Student: We have two chains, a cyclic nucleotide-binding domain-containing protein from an unclassified Chloroflexota bacterium and a 93-residue minibinder designed against it.

Target: MNLNTYGDYARGVFFLLSGRARVESHTLAVYTVNQTVGITRGELVFHSGHVLRVFEQVDFVARLIRKYSYELIYGGETQWWYDSMPHPNVPELQSTHPHHKHVPPDIKHHRIPAPEMSFTRPNLPFLIEEVERLAR

Starting binder: SKKKLKLYKRQLKALKINAKAFKSYIKNLKASKNVDKEEIEGVKAAVAGVKGQDSGIDFSKEDGGDDALAELKAMKSEIQSDIAELEEELRKL

Where do they meet?

Tutor: The site combines a helix, bearing target Tyr6, Gly7, Ala10, Arg11 and Phe14, with a stretch of strand and loop from target Ser25 to Thr32. The binder's first helix lies across both, and its second touches target Arg11 and His26. All the structures and effects here are computed, so real binding may differ.

Student: Starting in the binder's first helix, what does Ala14Met do to affinity?

Tutor: It lowers predicted affinity sharply. Binder Ala14 rests against target Thr27 and Ala29, and with methionine no reliable bound arrangement emerges. The space probably suits only a short side chain.

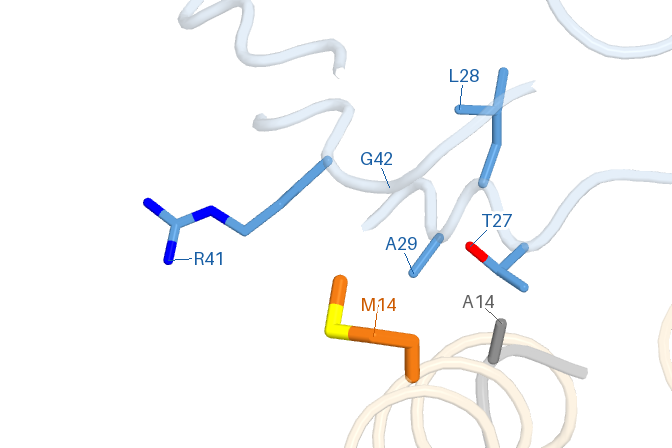
Ala14Met near target Thr27, Leu28 and Ala29, with the old side chain gray, the new one orange and target residues blue. The close-ups each come from a single predicted structure, whose polar contacts are dashed; some don't hold up in repeat predictions, and the text doesn't count them.

Student: Would Ala46Val + Val50Leu, in the second helix, be worth keeping?

Tutor: Yes, predicted binding improves. Neither position had a steady contact; now binder Val46 lies against target Arg11, while Leu50 still has none. Binder Ala45 and Gln53 lose their contacts. Added nonpolar bulk may seat the helix better, but the credit belongs to the pair, and both carry forward.

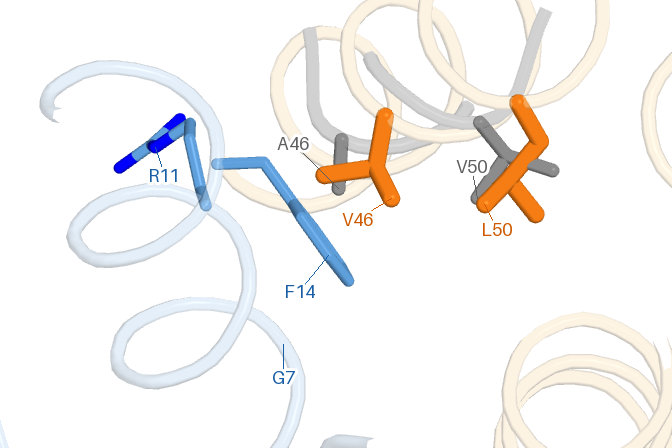
Ala46Val + Val50Leu with target Gly7, Arg11 and Phe14.

Student: Would swapping the best design so far for Ala21Leu + Gly42Ile, one change per helix, help?

Tutor: No, it's a predicted setback. Binder Leu21 meets target Tyr6 and Tyr31, as alanine did, and Ile42 presses on target Gly7 and Arg11, which glycine only grazed. Binder Phe22 loses target Ala10, and binder Glu38 approaches the similarly charged target Asp8. Crowding at either position could be responsible.

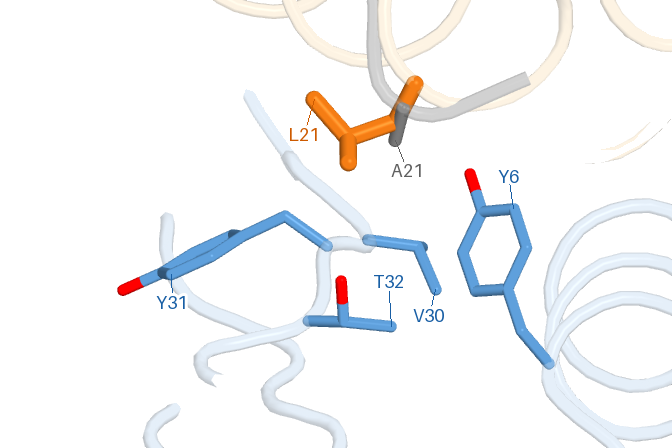
Ala21Leu beside target Tyr6, Val30, Tyr31 and Thr32.

Student: Tell me if Gly42Trp alone compromises binding.

Tutor: Yes, it's predicted to. Tryptophan reaches target Gly7 and Arg11, but binder Tyr25 loses its hydrogen bond to target Thr5, and binder Val46 comes off Arg11. The large ring seems to displace useful contacts.

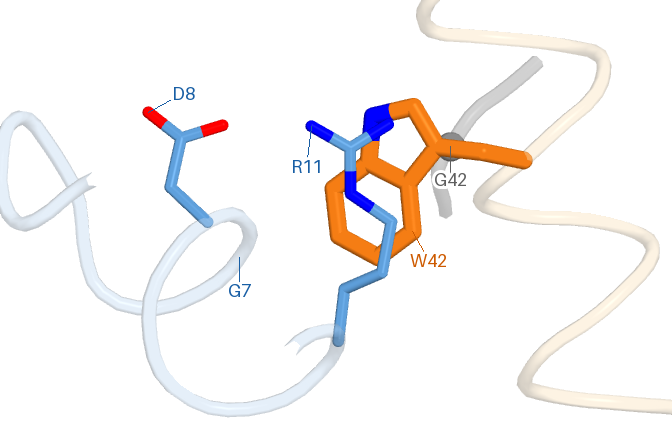
Gly42Trp with target Gly7, Asp8 and Arg11.

Student: What does Arg10Tyr + Ala14Ile do in the first helix?

Tutor: Predicted affinity falls steeply, with no dependable placement of the binder. Tyrosine cannot replace binder Arg10's salt bridge to target Glu43, and isoleucine adds bulk against target Thr27 and Ala29, as methionine did. Either could be enough.

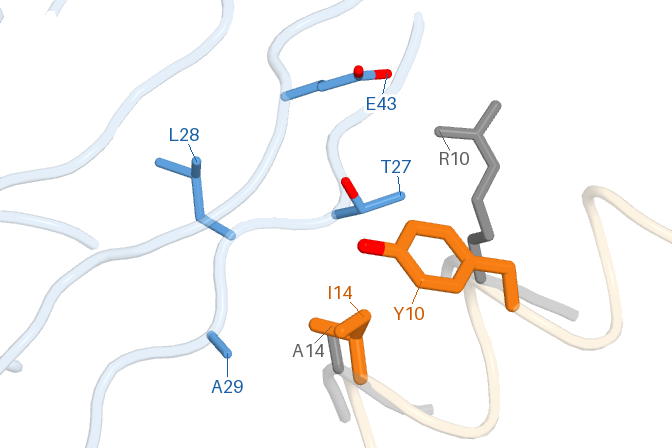
Arg10Tyr + Ala14Ile near target Thr27, Ala29 and Glu43.

Student: One turn along that helix, is Asn18Tyr worth adopting?

Tutor: No, predicted binding declines greatly, and the complex again becomes uncertain. Binder Asn18 touches target Phe14 and hydrogen-bonds to the backbone of target Leu28 and Val30. Tyrosine is probably too long to make those bonds from the same distance.

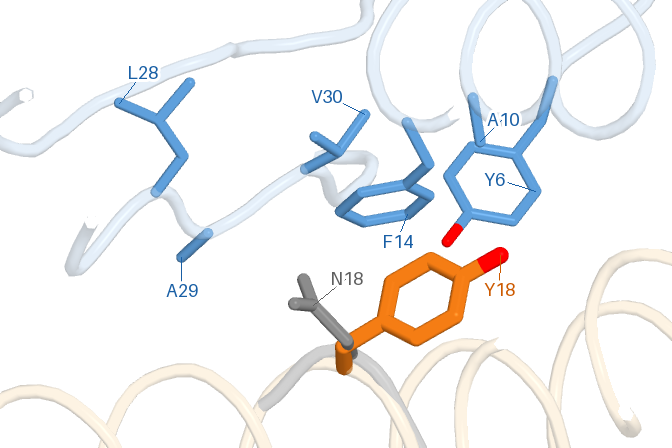
Asn18Tyr, laid onto the earlier design's pose, with target Phe14, Leu28 and Val30.

Student: Would Leu7Gln + Asn18Ser, both in the first helix, be an improvement?

Tutor: No, it's a lateral move in the predictions. Binder position 7 only brushes the target either way. Ser18 keeps the bond to target Val30's backbone but gives up Leu28 and Phe14, while binder Leu50 picks up Phe14. A small hydrogen-bonding residue seems adequate at 18.

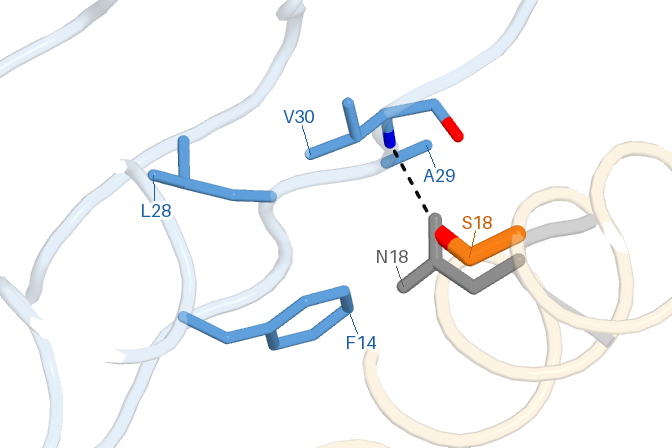
Asn18Ser with target Phe14, Leu28, Ala29 and Val30.

Student: Does Glu38Gln, in the second helix, compromise binding?

Tutor: No, predicted binding is intact. Neither side chain contacts the target consistently, so removing the charge appears to matter little.

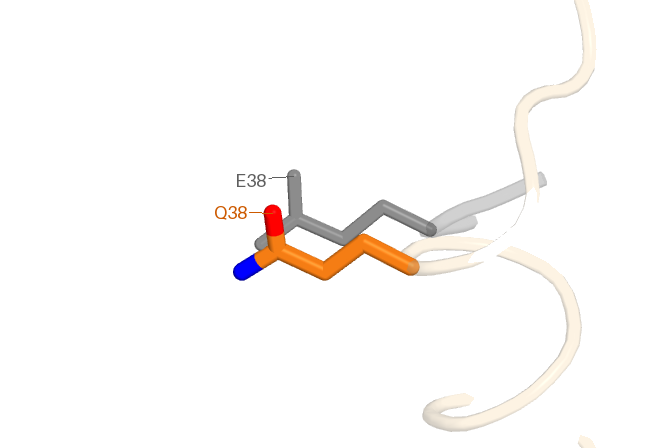
Glu38Gln, with no target residue close enough to draw.

Student: What does Ala21Gly + Glu38His do to affinity?

Tutor: It's predicted to lower it. Binder Ala21 nestled against target Tyr6 and Tyr31, whereas glycine scarcely reaches Tyr6. Binder His38 merely skims target Arg11. The lost methyl and glycine's poor helix propensity are plausible causes, though this round doesn't separate the two changes.

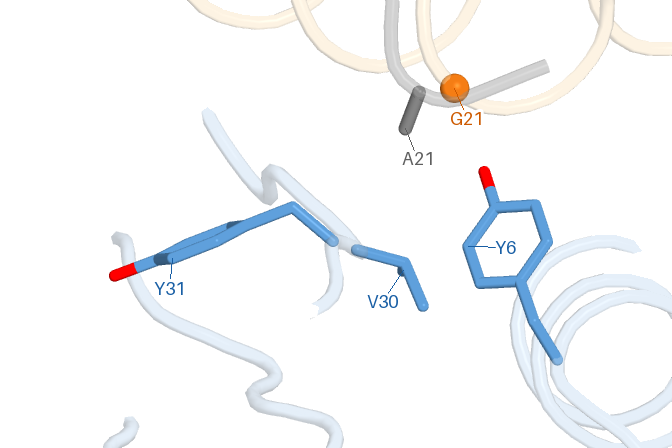
Ala21Gly beside target Tyr6, Val30 and Tyr31.

Student: Would Glu38Asp be worth keeping?

Tutor: Not especially; predicted binding barely changes. The shorter acid also stays clear of the target, so we leave the glutamate.

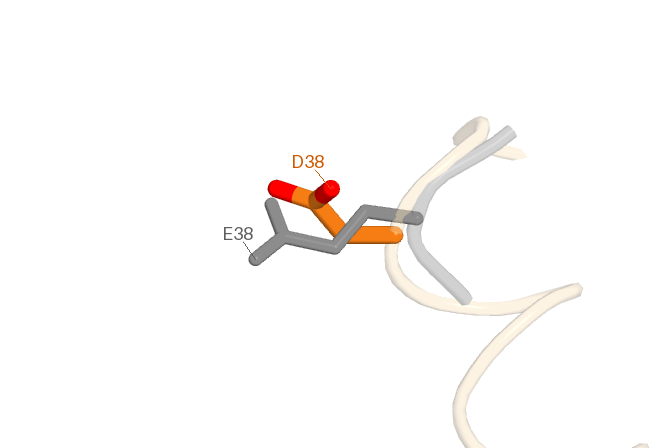
Glu38Asp, with no target residue near enough to show.

Student: Would switching to Asn18His improve our binder?

Tutor: No, it's a large predicted setback. Histidine still bonds to target Val30's backbone, but the binder shifts. Its Ala14 and Ile17 leave target Ala29, and its Arg10 moves off target Thr27 and close to target Arg53, another positive charge. As with tyrosine, a ring seems too bulky here.

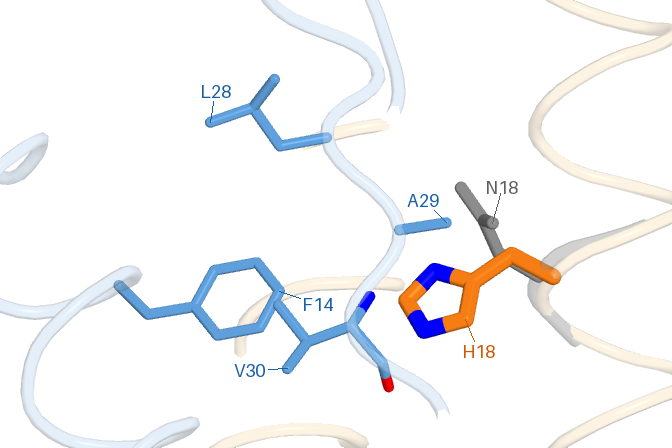
Asn18His with target Phe14, Leu28, Ala29 and Val30, the old binder laid onto the new pose.

Student: Tell me if Glu39Arg + Val46Trp, in the second helix, compromises binding.

Tutor: Yes, the prediction is weaker. Binder position 39 hardly touches target Thr5 with either charge. Trp46 contacts target Ala10 where valine met Arg11, and binder Phe22 loses Ala10, while binder Tyr25's bond to Thr5 disappears. Tryptophan may be taking Phe22's space, though the arginine could contribute.

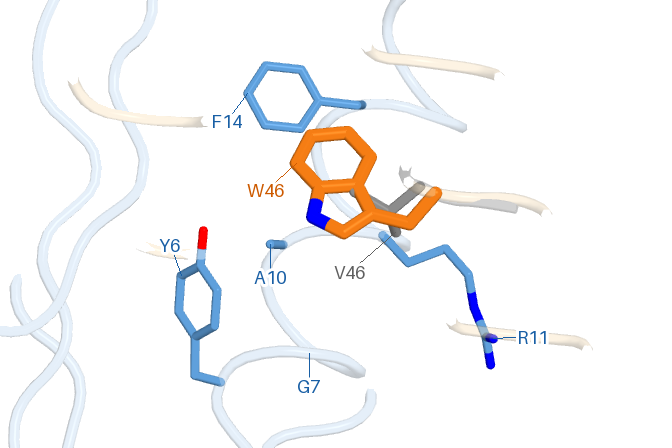
Val46Trp with target Tyr6, Ala10, Arg11 and Phe14.

Student: What does Ala21Ser do?

Tutor: It raises predicted affinity. Serine keeps alanine's packing against target Tyr6 and Tyr31 and adds hydrogen bonds to Tyr6 and the backbone of target Thr32. The hydroxyl seems to find polar partners with little extra bulk. Elsewhere, binder Glu39 replaces Tyr25 in bonding to target Thr5, and binder Leu50 reaches target Phe14. Ser21 joins the best design so far.

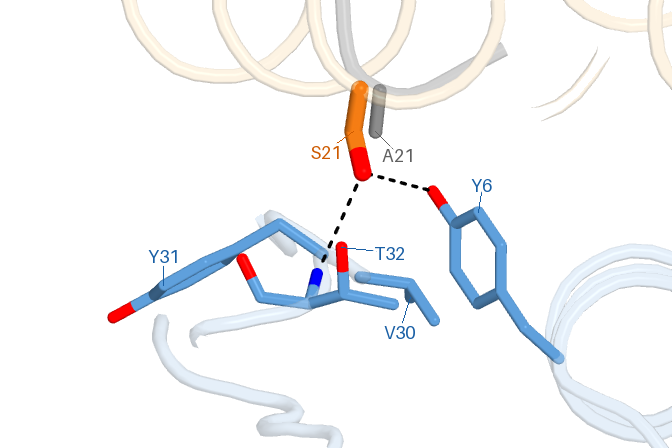
Ala21Ser among target Tyr6, Val30, Tyr31 and Thr32.

Student: Would Gln11His + Ile17Val, in the first helix, be worth adopting?

Tutor: No, predicted binding declines severely. Binder position 11 stays at the fringe, Val17 still touches target Ala29 and Tyr31, and binder Glu39 loses its bond to target Thr5. Valine may cover that patch less fully, but the contacts don't explain so large a drop.

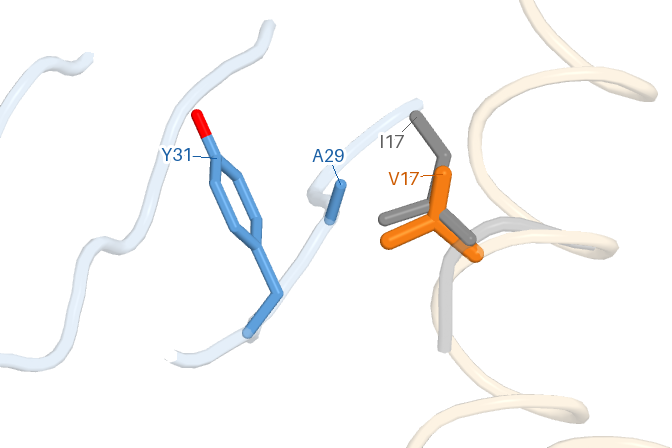
Ile17Val against target Ala29 and Tyr31.

Student: Further along that helix, would Tyr25Glu be an improvement?

Tutor: No, it's a major predicted setback. Glutamate touches target Tyr6 and Gly7, as tyrosine did, but binder Ser21 loses both hydrogen bonds and binder Phe22 leaves Gly7. In this design, the ring may help hold its neighbors in position.

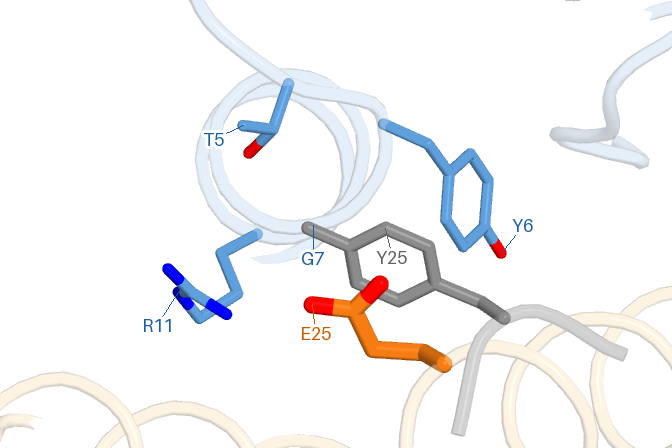
Tyr25Glu with target Thr5, Tyr6, Gly7 and Arg11.

Student: Does Ile17Arg + Gln53Arg, one change per helix, compromise binding?

Tutor: Yes, heavily, by prediction. Binder Arg17 still lies on target Ala29 and Tyr31, but brings charge to a largely nonpolar patch. Binder Arg53 reaches target His26 and bonds to target Leu28's backbone, while binder Asn18 loses its own bond there. Either arginine could account for the loss.

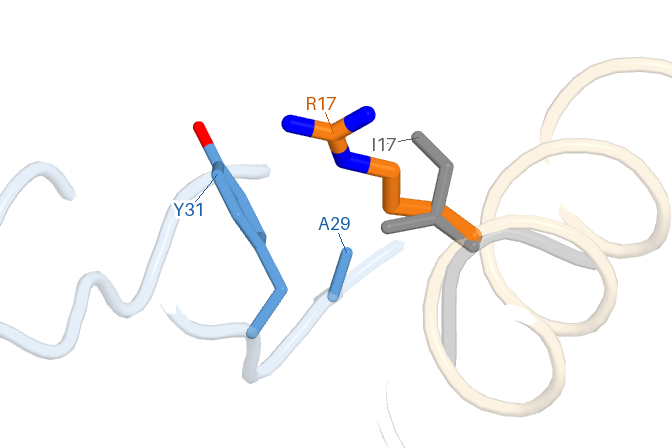
Ile17Arg against target Ala29 and Tyr31.

Student: What does Gly42Tyr do to affinity?

Tutor: It's predicted to lower it greatly. The ring settles on target Arg11, yet binder Ser21's hydrogen bonds vanish and binder Phe22 comes away from target Gly7. As with isoleucine and tryptophan, bulk here seems to gain local contact at the first helix's expense.

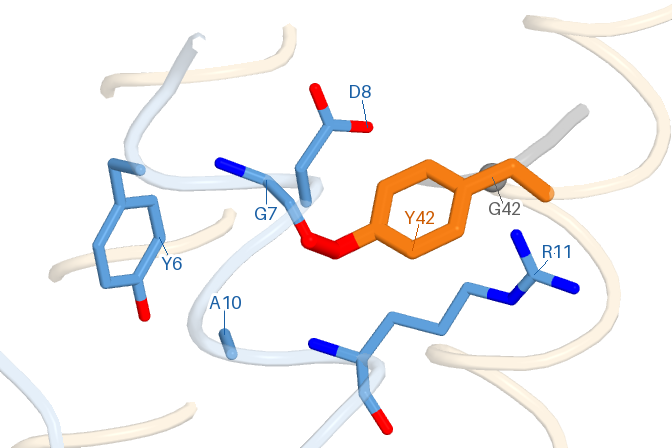
Gly42Tyr with target Tyr6, Gly7, Asp8 and Arg11.

Student: Would Asn18Thr be worth keeping?

Tutor: Yes, predicted binding improves. Threonine keeps the bond to target Val30's backbone, gives up Leu28 and Ala29, and rests against target Phe14. Binder Ser21 gains another bond to target Thr32, and binder Gln53 also meets Phe14. Threonine offers serine's hydroxyl plus a methyl, which plausibly suits this partly aromatic spot. It carries forward.

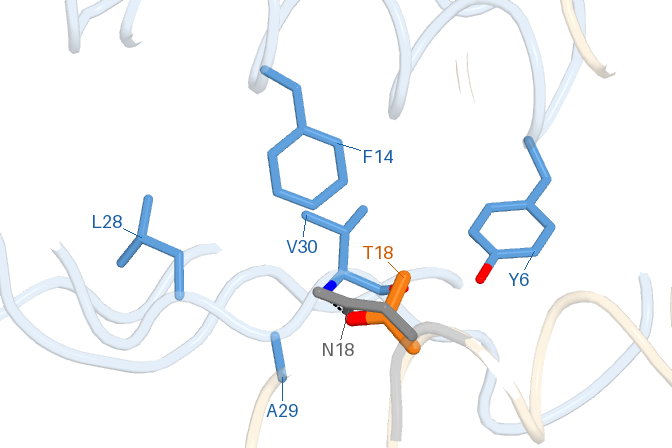
Asn18Thr with target Phe14, Leu28, Ala29 and Val30.

Student: Would swapping that design for its Ala19Val + Tyr25Glu variant help?

Tutor: No, the predicted move is sideways. Binder position 19 has no steady contact either way, and Glu25 touches target Tyr6, as tyrosine does. Tyr25Glu was very costly earlier, so its effect depends on context. Thr18 may steady the interface or Val19 may compensate; the contacts don't say which.

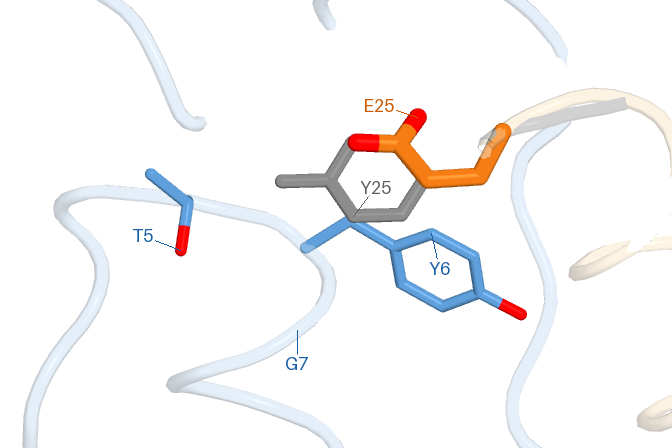
Tyr25Glu with target Thr5, Tyr6 and Gly7.

Student: Which design is best overall?

Tutor: The one with Asn18Thr + Ala21Ser + Ala46Val + Val50Leu. It has a confidently modelled interface and is predicted to bind far better than the start.

Final binder: SKKKLKLYKRQLKALKITAKSFKSYIKNLKASKNVDKEEIEGVKAVVAGLKGQDSGIDFSKEDGGDDALAELKAMKSEIQSDIAELEEELRKL

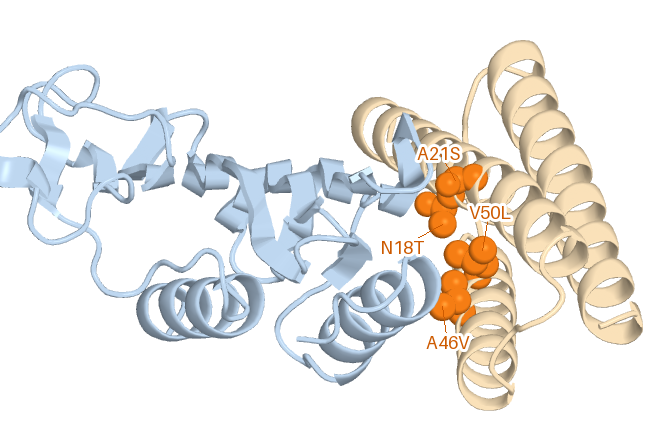
The whole final complex, target pale blue and binder pale orange, with side chains that differ from the start as orange spheres.

Student: So what does this target want from a binder?

Tutor: The predictions favor a close-fitting first helix with small side chains at its tightest points. That means alanine at binder position 14, against target Thr27 and Ala29; threonine at 18, bonding to target Val30's backbone beside Phe14; and serine at 21, bonding to target Tyr6 and Thr32.

Around these, they favor keeping binder Ile17 on target Ala29 and Tyr31, and binder Arg10 by target Thr27, though neither was changed alone. Binder Phe22, never varied, covers target Tyr6, Gly7 and Ala10, and tyrosine is the safer choice at 25. On the second helix, the medium-sized nonpolar pair Val46 and Leu50 meets target Phe14, with Val46 also reaching Ala10 and Arg11. Binder position 38 tolerates conservative changes.

They disfavor bulk at binder positions 14 and 42, rings at 18, and probably leucine or glycine at 21 and tryptophan at 46. On this surface, a bigger side chain often gains a contact while costing its neighbors theirs.